A protein that binds the DUF3168 domain-containing protein from Betaproteobacteria faces a mixed chemical problem. The site considered here combines a few strand residues, both greasy and charged, with loops rich in glycine and proline. Such loops offer little side chain to grip, so a partner must lie against them or hydrogen-bond to their backbone.

The target sequence is: MINVYPSLVTLRDLLAAVPGVNTCKIGLEANMTPGDYPMVRIVPSRVSPATDAPLGPRLCECLIYFGQPVHEFTAGMEALYAEIFEMELALIDALPRGGPVVARWVETITDEDRVDAYKLMALRVEVMG

The starting design, a three-helix minibinder of 64 residues, is: MTEEEREDARKIAEVYRDFLRKANEDLEDMLEAIANATQQIANQYGDEEFAKVVKEIAEELLRQ

The two are predicted to dock like this:
């Protein structure tokens, strides 16, 4: 079977290059600091066979968390939402379409009404590899 | 190559074709992705002939 981890490393490197991303890692840390933001975290959630044929590829489903700090937004929450949705589109546009890794955006998941120091959203993405 | 192996190659090629078309890539990007994916088959399983057959079928499917 093909090891999916190198594909996640390639995805991490591509997303790390998106303008405005400060830190980009595989896995979600328990303790995050303001210096980590704007952040991207790639979390594999499921690995399954894409076909029953021998030597076939596997499908890796990922949640790609991304976030902006909330504190000290003098422009208010609408400015924060504008920034995070621009980040959302930039990350989607950076997903690899050719080359050794292909990733497909499936949906964006938001957490409504959380009162946190940071605003977080997630892309649900499928990686074939 | 056996007929069973050819059918397996076709199943794999169809999976790649379907996934790449869902990713909404242009043909040039999809052909590059197929070349890289089938090279992984050759490298990891040591079966250059099988990988070549998968690639050829997938390229044909993508051009349809």
């Amino acid at each position: 079977m093909i090891n999916v981890y190198p594909s996640l490393v390639t995805l991490r490197d591509l997303l790390a290059a998106v303008p405005g991303v400060n830190t980009c890692k595989i896995g979600l840390e328990a303790n995050m600091t303001p210096g980590d933001y704007p952040m991207v975290r790639i979390v594999p959630s499921r690995v399954s066979p894409a076909t029953d044929a021998p030597l076939g590829p596997r499908l890796c489903e990922c949640l790609i968390y991304f976030g902006q700090p909330v504190h000290e937004f003098t422009a208010g929450m609408e400015a924060l939402y504008a920034e995070i949705f621009e980040m959302e589109l930039a990350l989607i546009d950076a997903l690899p379409r050719g080359g050794p890794v292909v990733a497909r955006w499936v949906e964006t998941i938001t957490d409504e009404d959380r009162v946190d120091a940071y605003k977080l959203m997630a892309l649900r993405v499928e990686v074939m590899g | 190559m056996t007929e069973e192996e050819r059918e397996d190659a076709r199943k794999i090629a169809e999976v790649y074709r379907d996934f790449l078309r869902k990713a909404n890539e242009d043909l040039e990007d999809m052909l590059e992705a197929i070349a890289n994916a089938t090279q992984q088959i050759a490298n990891q399983y040591g079966d250059e002939e099988f990988a070549k057959v998968v690639k050829e079928i997938a390229e044909e499917l993508l051009r349809q």

All structures and effects are computed rather than measured, each effect coming from a comparison of predicted interfaces. Every step modifies the current lead, which is initially the starting design.

## Step 1: position 25

Glu25Pro replaces a binder loop residue that has no steady contact with the target. Relative to the current lead, it leaves the predicted association essentially unaltered and is not kept. Proline rests against target Arg97, but this peripheral contact seems to add little.

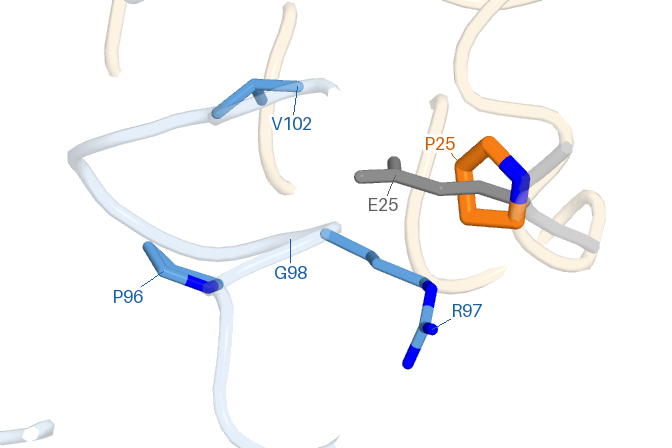
Glu25Pro (old side chain gray, new orange) with target Pro96, Arg97, Gly98 and Val102 (blue). Dashes in these pictures mark polar contacts in a single prediction; only those that persist from model to model count as bonds in the text.

## Step 2: positions 8 and 20

Asp8Glu and Leu20Ile alter the first helix, where Asp8 lies against target Ala53 and Pro54, and Leu20 against Val102. Predicted affinity diminishes, and the pair is dropped. Glu8 trades Pro54 for Leu55, hydrogen-bonding to its backbone, while Ile20 still meets Val102. These contacts do not explain the loss.

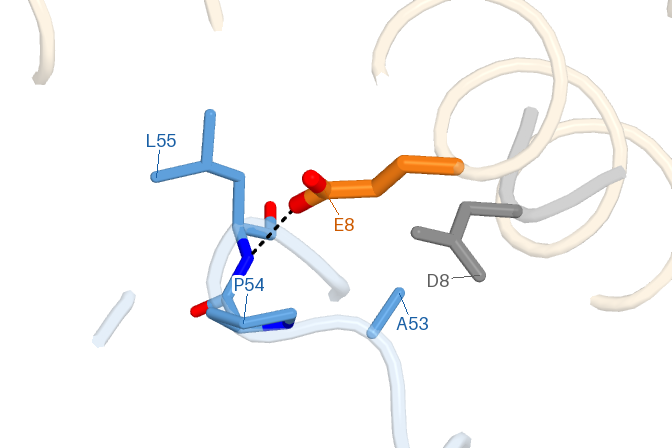
Asp8Glu with target Ala53, Pro54 and Leu55.

## Step 3: positions 19 and 50

Phe19Leu and Phe50Met remove two aromatic rings. Phe19, in the first helix, spans target Leu59, Val102, Arg104, Glu126 and Met128; Phe50, in the third, touches Leu55. The changes are expected to weaken the complex and are discarded. Met50 still reaches Leu55, but Leu19 retains only Val102 and Met128. Poorer coverage of the strands is a likely cause, although neither change is isolated.

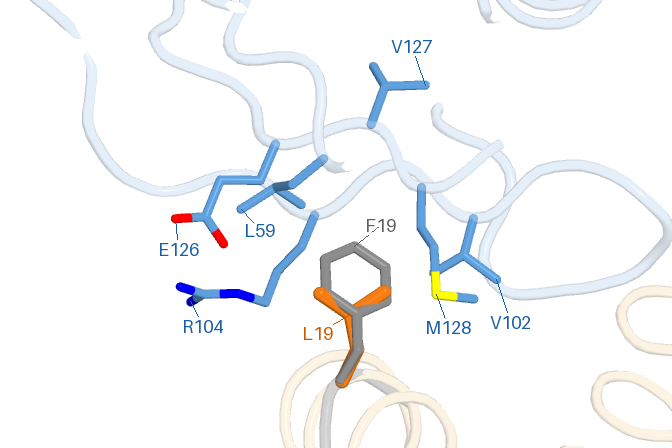
Phe19Leu with target Leu59, Val102, Arg104, Glu126, Val127 and Met128.

## Step 4: positions 15 and 20

Val15Thr and Leu20Ala affect first-helix residues that contact target Ala50, Thr51 and Met128 (Val15) and Val102 (Leu20). The modelled association is weaker than that of the current lead, which stands. Thr15 keeps only Ala50, and Ala20 has no steady partner. Lost nonpolar packing at either position could be responsible.

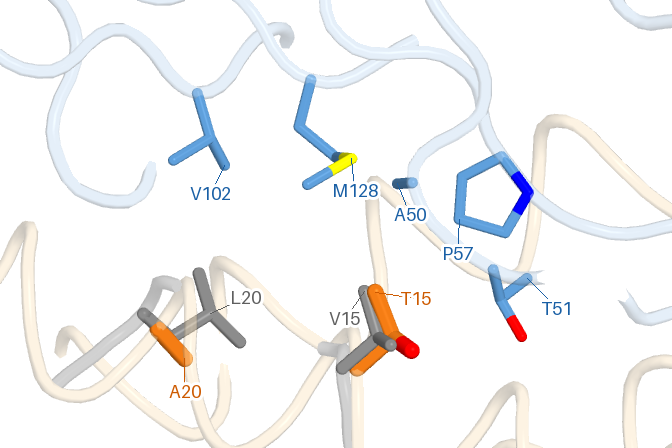
Val15Thr and Leu20Ala with target Ala50, Thr51, Pro57, Val102 and Met128.

## Step 5: position 11

Lys11Tyr replaces a first-helix lysine that forms a salt bridge with target Asp52 and leans on Ala53. Predicted affinity holds about level, and the change is not adopted. Tyrosine merely grazes Thr51 and Ala53, suggesting that the salt bridge contributes little, as is common for ion pairs exposed to water.

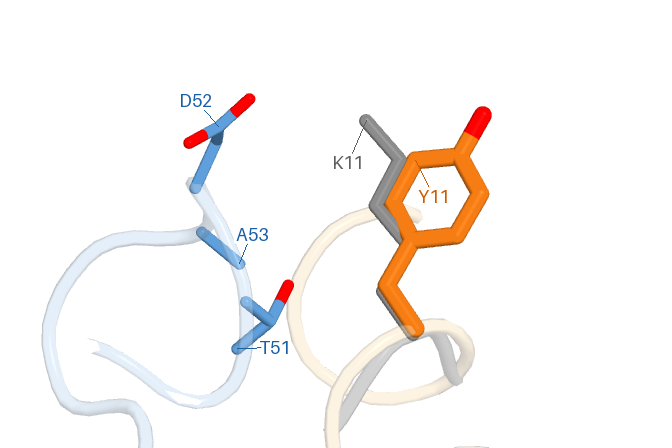
Lys11Tyr with target Thr51, Asp52 and Ala53.

## Step 6: positions 8 and 12

Asp8Leu and Ile12Gln exchange polar and nonpolar character in the first helix. Asp8 contacts target Ala53 and Pro54, and Ile12 contacts Ala53 and Gly56. The pair is expected to weaken the complex severely and is rejected. The binder can no longer be placed with confidence, so its new contacts are unknown. Losing the hydrophobic Ile12 is one plausible cause, but Leu8 may also contribute.

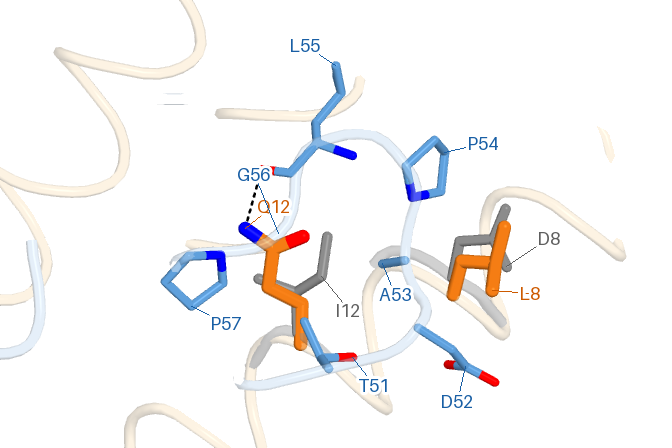
Asp8Leu and Ile12Gln with the target segment from Thr51 to Pro57.

## Step 7: position 40

Gln40Lys changes a second-helix residue that only brushes target Ile2 and Gly129. It strengthens the predicted association, and this variant becomes the current lead. Lys40 hydrogen-bonds to the backbone of Pro100. Its long, flexible side chain probably helps by bringing a charged donor within reach of an exposed carbonyl.

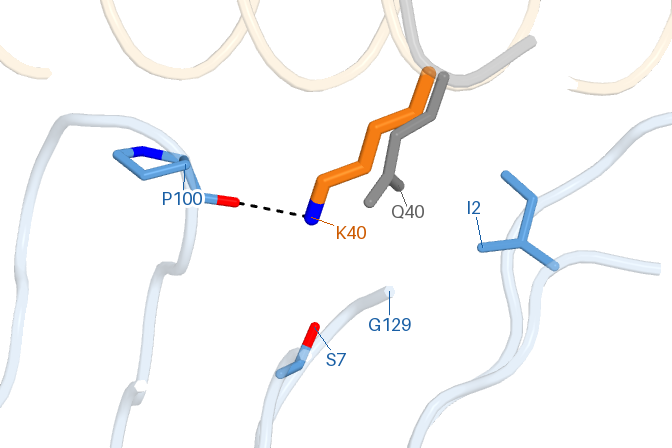
Gln40Lys with target Ile2, Ser7, Pro100 and Gly129.

## Step 8: position 36

Asn36Phe, one helical turn away, replaces a residue that lies against target Gly99 and Pro100 and hydrogen-bonds to the Gly99 backbone. Predicted affinity improves over the current lead, and the change is carried forward. Phe36 covers the same residues without the hydrogen bond. Aromatic rings pack well on proline and on the flat backbone of glycine, which may outweigh the lost polar contact.

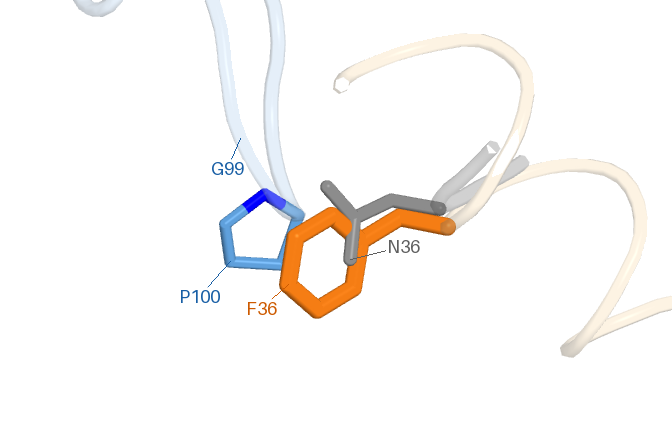
Asn36Phe with target Gly99 and Pro100.

## Step 9: position 45

Tyr45Ser shortens a second-helix residue that touches target Leu55 and hydrogen-bonds to the backbone of Met1. The complex is expected to weaken, so tyrosine stays. Ser45 still touches Leu55 but makes no bond to Met1, and it presumably lacks both the reach and the surface of the ring.

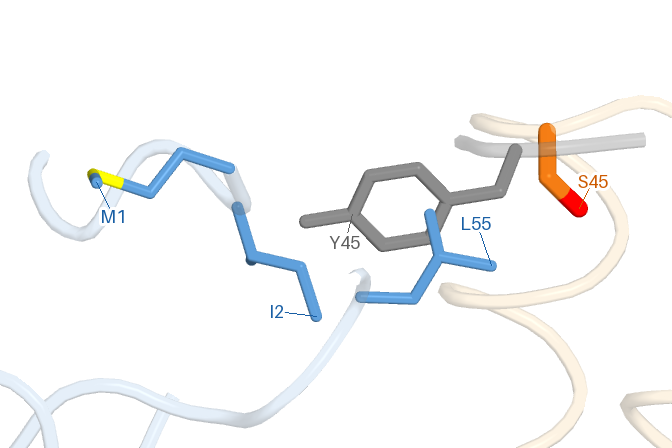
Tyr45Ser with target Met1, Ile2 and Leu55.

## Step 10: position 36 again

Phe36Tyr adds a hydroxyl to the ring lying on target Gly99 and Pro100. The modelled association is about the same as before, and phenylalanine is retained. Tyr36 makes the same contacts, consistent with the ring being the useful feature.

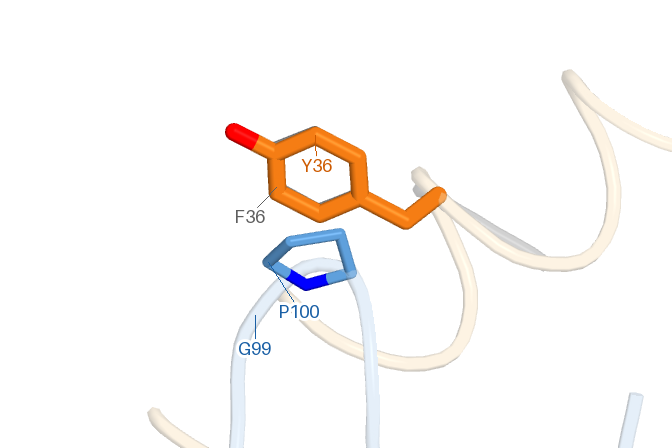
Phe36Tyr with target Gly99 and Pro100.

## Step 11: position 33

Ala33Leu enlarges a second-helix residue in faint contact with target Gly98, Gly99 and Val102. Predicted affinity falls, and the change is discarded. Leu33 presses on Arg97, Gly98 and Val102, while binder Leu20 loses Val102 and binder Asn24 loses its hydrogen bond to the Arg97 backbone. The added bulk appears to displace its neighbours.

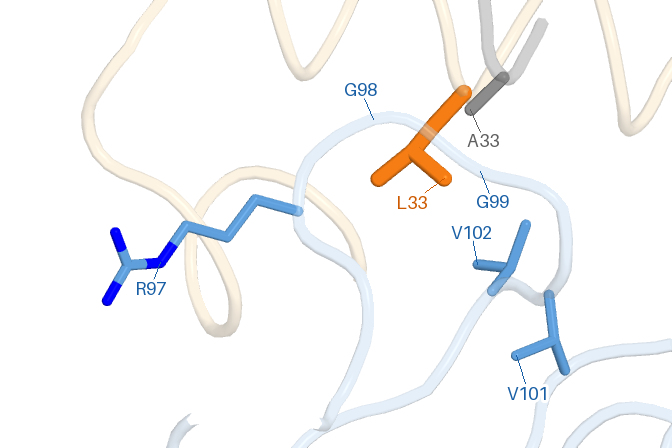
Ala33Leu with target Arg97, Gly98, Gly99, Val101 and Val102.

## Step 12: position 41

Ile41Leu rearranges a second-helix side chain that just reaches target Ile2 and Leu55. It is expected to leave the complex much as it was, and is not kept. Leucine makes equally marginal contacts, so branching seems unimportant here.

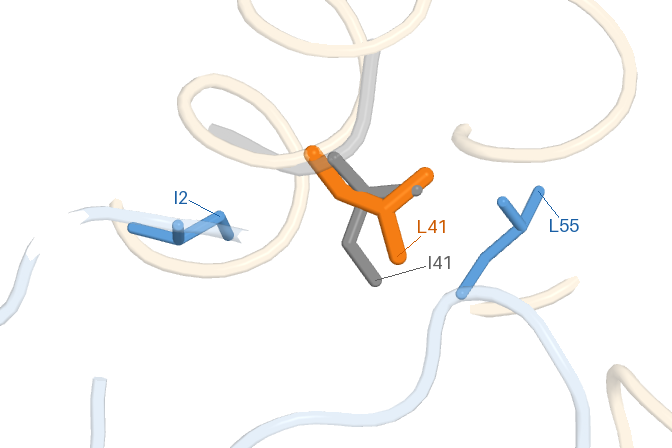
Ile41Leu with target Ile2 and Leu55.

## Step 13: position 45 again

Tyr45Arg puts a long, charged side chain in place of the tyrosine bridging target Met1 and Leu55. The predicted association weakens relative to the current lead, which is retained. Like serine, arginine contacts Leu55 without bonding to Met1. Length alone apparently cannot substitute for the rigid ring and its hydroxyl.

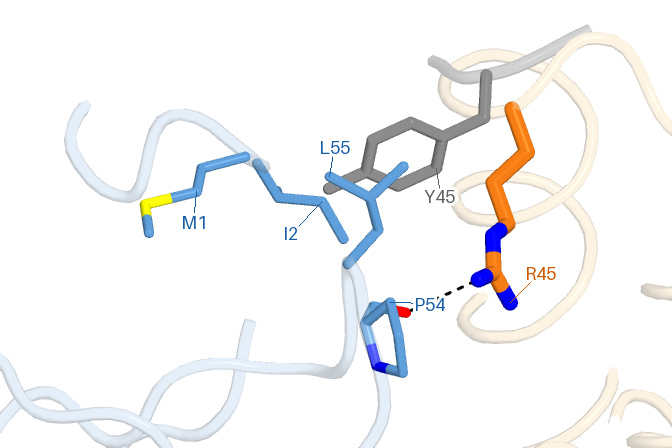
Tyr45Arg with target Met1, Ile2, Pro54 and Leu55.

## Step 14: position 19

Phe19Ala removes the ring that now covers target Leu59, Val102, Arg104, Glu126, Val127 and Met128. Predicted affinity drops sharply, and the change is rejected. Ala19 reaches only Met128. Made alone, this change points to Phe19 as an anchor, probably because it buries nonpolar surface across the strands, in keeping with step 3.

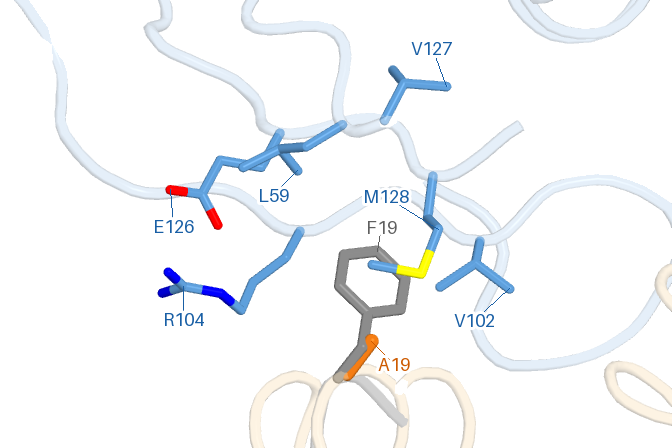
Phe19Ala with target Leu59, Val102, Arg104, Glu126, Val127 and Met128.

## Step 15: positions 41 and 45

Ile41Gln and Tyr45Lys replace the light contact of Ile41 with target Ile2 and Leu55, and the tyrosine linking Met1 and Leu55. The complex is expected to be far weaker, and neither change is kept. Gln41 remains marginal, while Lys45 touches Leu55 but forms no bond to Met1. The loss fits the other Tyr45 replacements; added polarity at position 41 may deepen it.

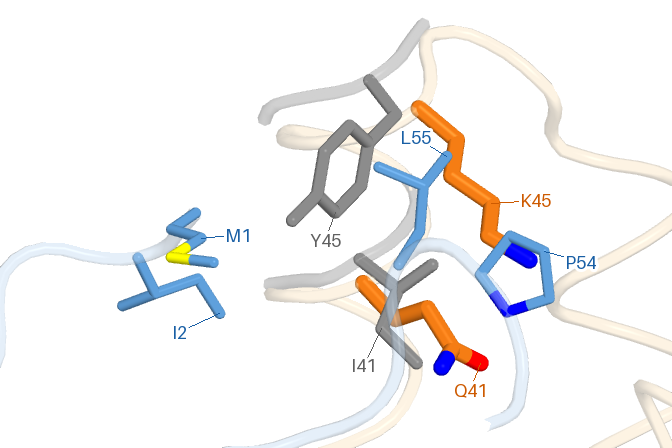
Ile41Gln and Tyr45Lys with target Met1, Ile2, Pro54 and Leu55.

## Step 16: position 33 again

Ala33Ser adds a hydroxyl to the small residue skimming target Gly98, Gly99 and Val102. The predicted association hardly differs, and alanine stays. Ser33 hydrogen-bonds to the Gly99 backbone, perhaps only repaying the cost of displacing water. Taken with leucine, this suggests that size matters more here than polarity.

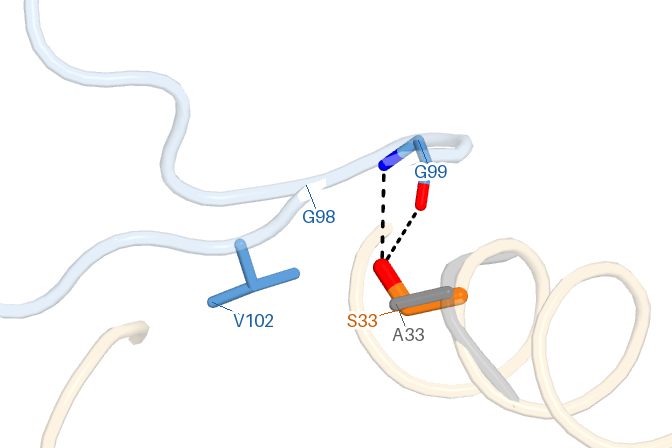
Ala33Ser with target Gly98, Gly99 and Val102.

## Step 17: positions 24 and 44

Asn24Ser alters the loop residue that lies on target Arg97 and hydrogen-bonds to its backbone, while Gln44Glu alters a second-helix residue against Met1 and Ile2. Predicted affinity rises, and both changes enter the current lead. Ser24 scarcely meets Arg97, Glu44 keeps the glutamine's partners, and binder Asp29 settles against Gly98. Glutamate might complement the target's positively charged amino terminus, but the contacts give no clear explanation, and neither change can be credited alone.

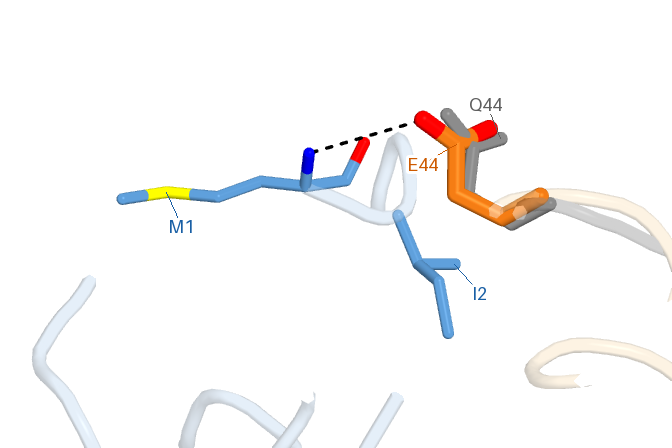
Gln44Glu with target Met1 and Ile2.

## Step 18: positions 29 and 50

Asp29Tyr and Phe50Val change the second-helix residue against target Gly98 and the third-helix ring against Leu55. They are expected to weaken the complex greatly and are dropped. Tyr29 contacts Arg97 instead, and Val50 still touches Leu55. Elsewhere, binder Leu20 loses Val102 and binder Glu32 loses Gly99. Crowding by tyrosine, thinner coverage by valine, or both may be responsible.

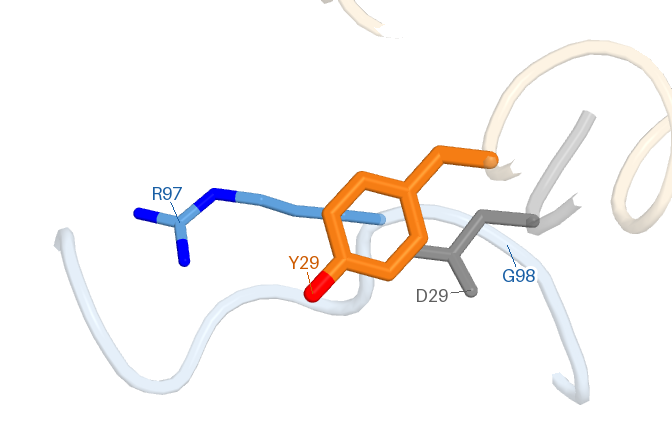
Asp29Tyr with target Arg97 and Gly98.

## What the target asks of a binder

The best design is that of step 17, carrying Asn24Ser, Asn36Phe, Gln40Lys and Gln44Glu. Its interface is modelled with confidence, and its predicted binding is far better than that of the starting design.

Its sequence is: MTEEEREDARKIAEVYRDFLRKASEDLEDMLEAIAFATQKIANEYGDEEFAKVVKEIAEELLRQ

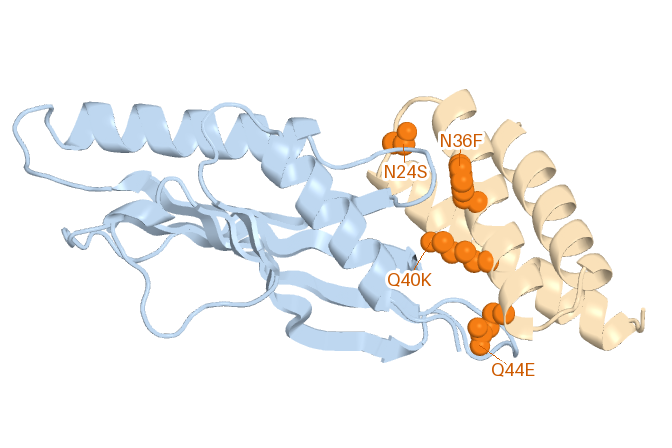
The final complex, with the target pale blue, the binder pale orange and the side chains that differ from the start as orange spheres.

The predictions favor a large aromatic residue at binder position 19, spread across the target strands around Val102 and Met128. They also support nonpolar side chains at positions 12, 15 and 20, although this evidence comes only from paired changes. Against the target's Gly99–Pro100 loop, they favor phenylalanine or tyrosine at 36, a lysine able to reach the backbone at 40, and a small residue at 33. Tyrosine is preferred at 45, beside target Leu55; its hydrogen bond to Met1 is absent from the final model, so the ring itself may matter. Ser24 and Glu44 are favored as a pair, while positions 11, 25 and 41 tolerate the single changes tried.

The predictions argue against shrinking Phe19, adding bulk at 33, and replacing Tyr45 with a small or positively charged residue. Both pairs that remove Phe50 also fare worse, so that ring is best left in place.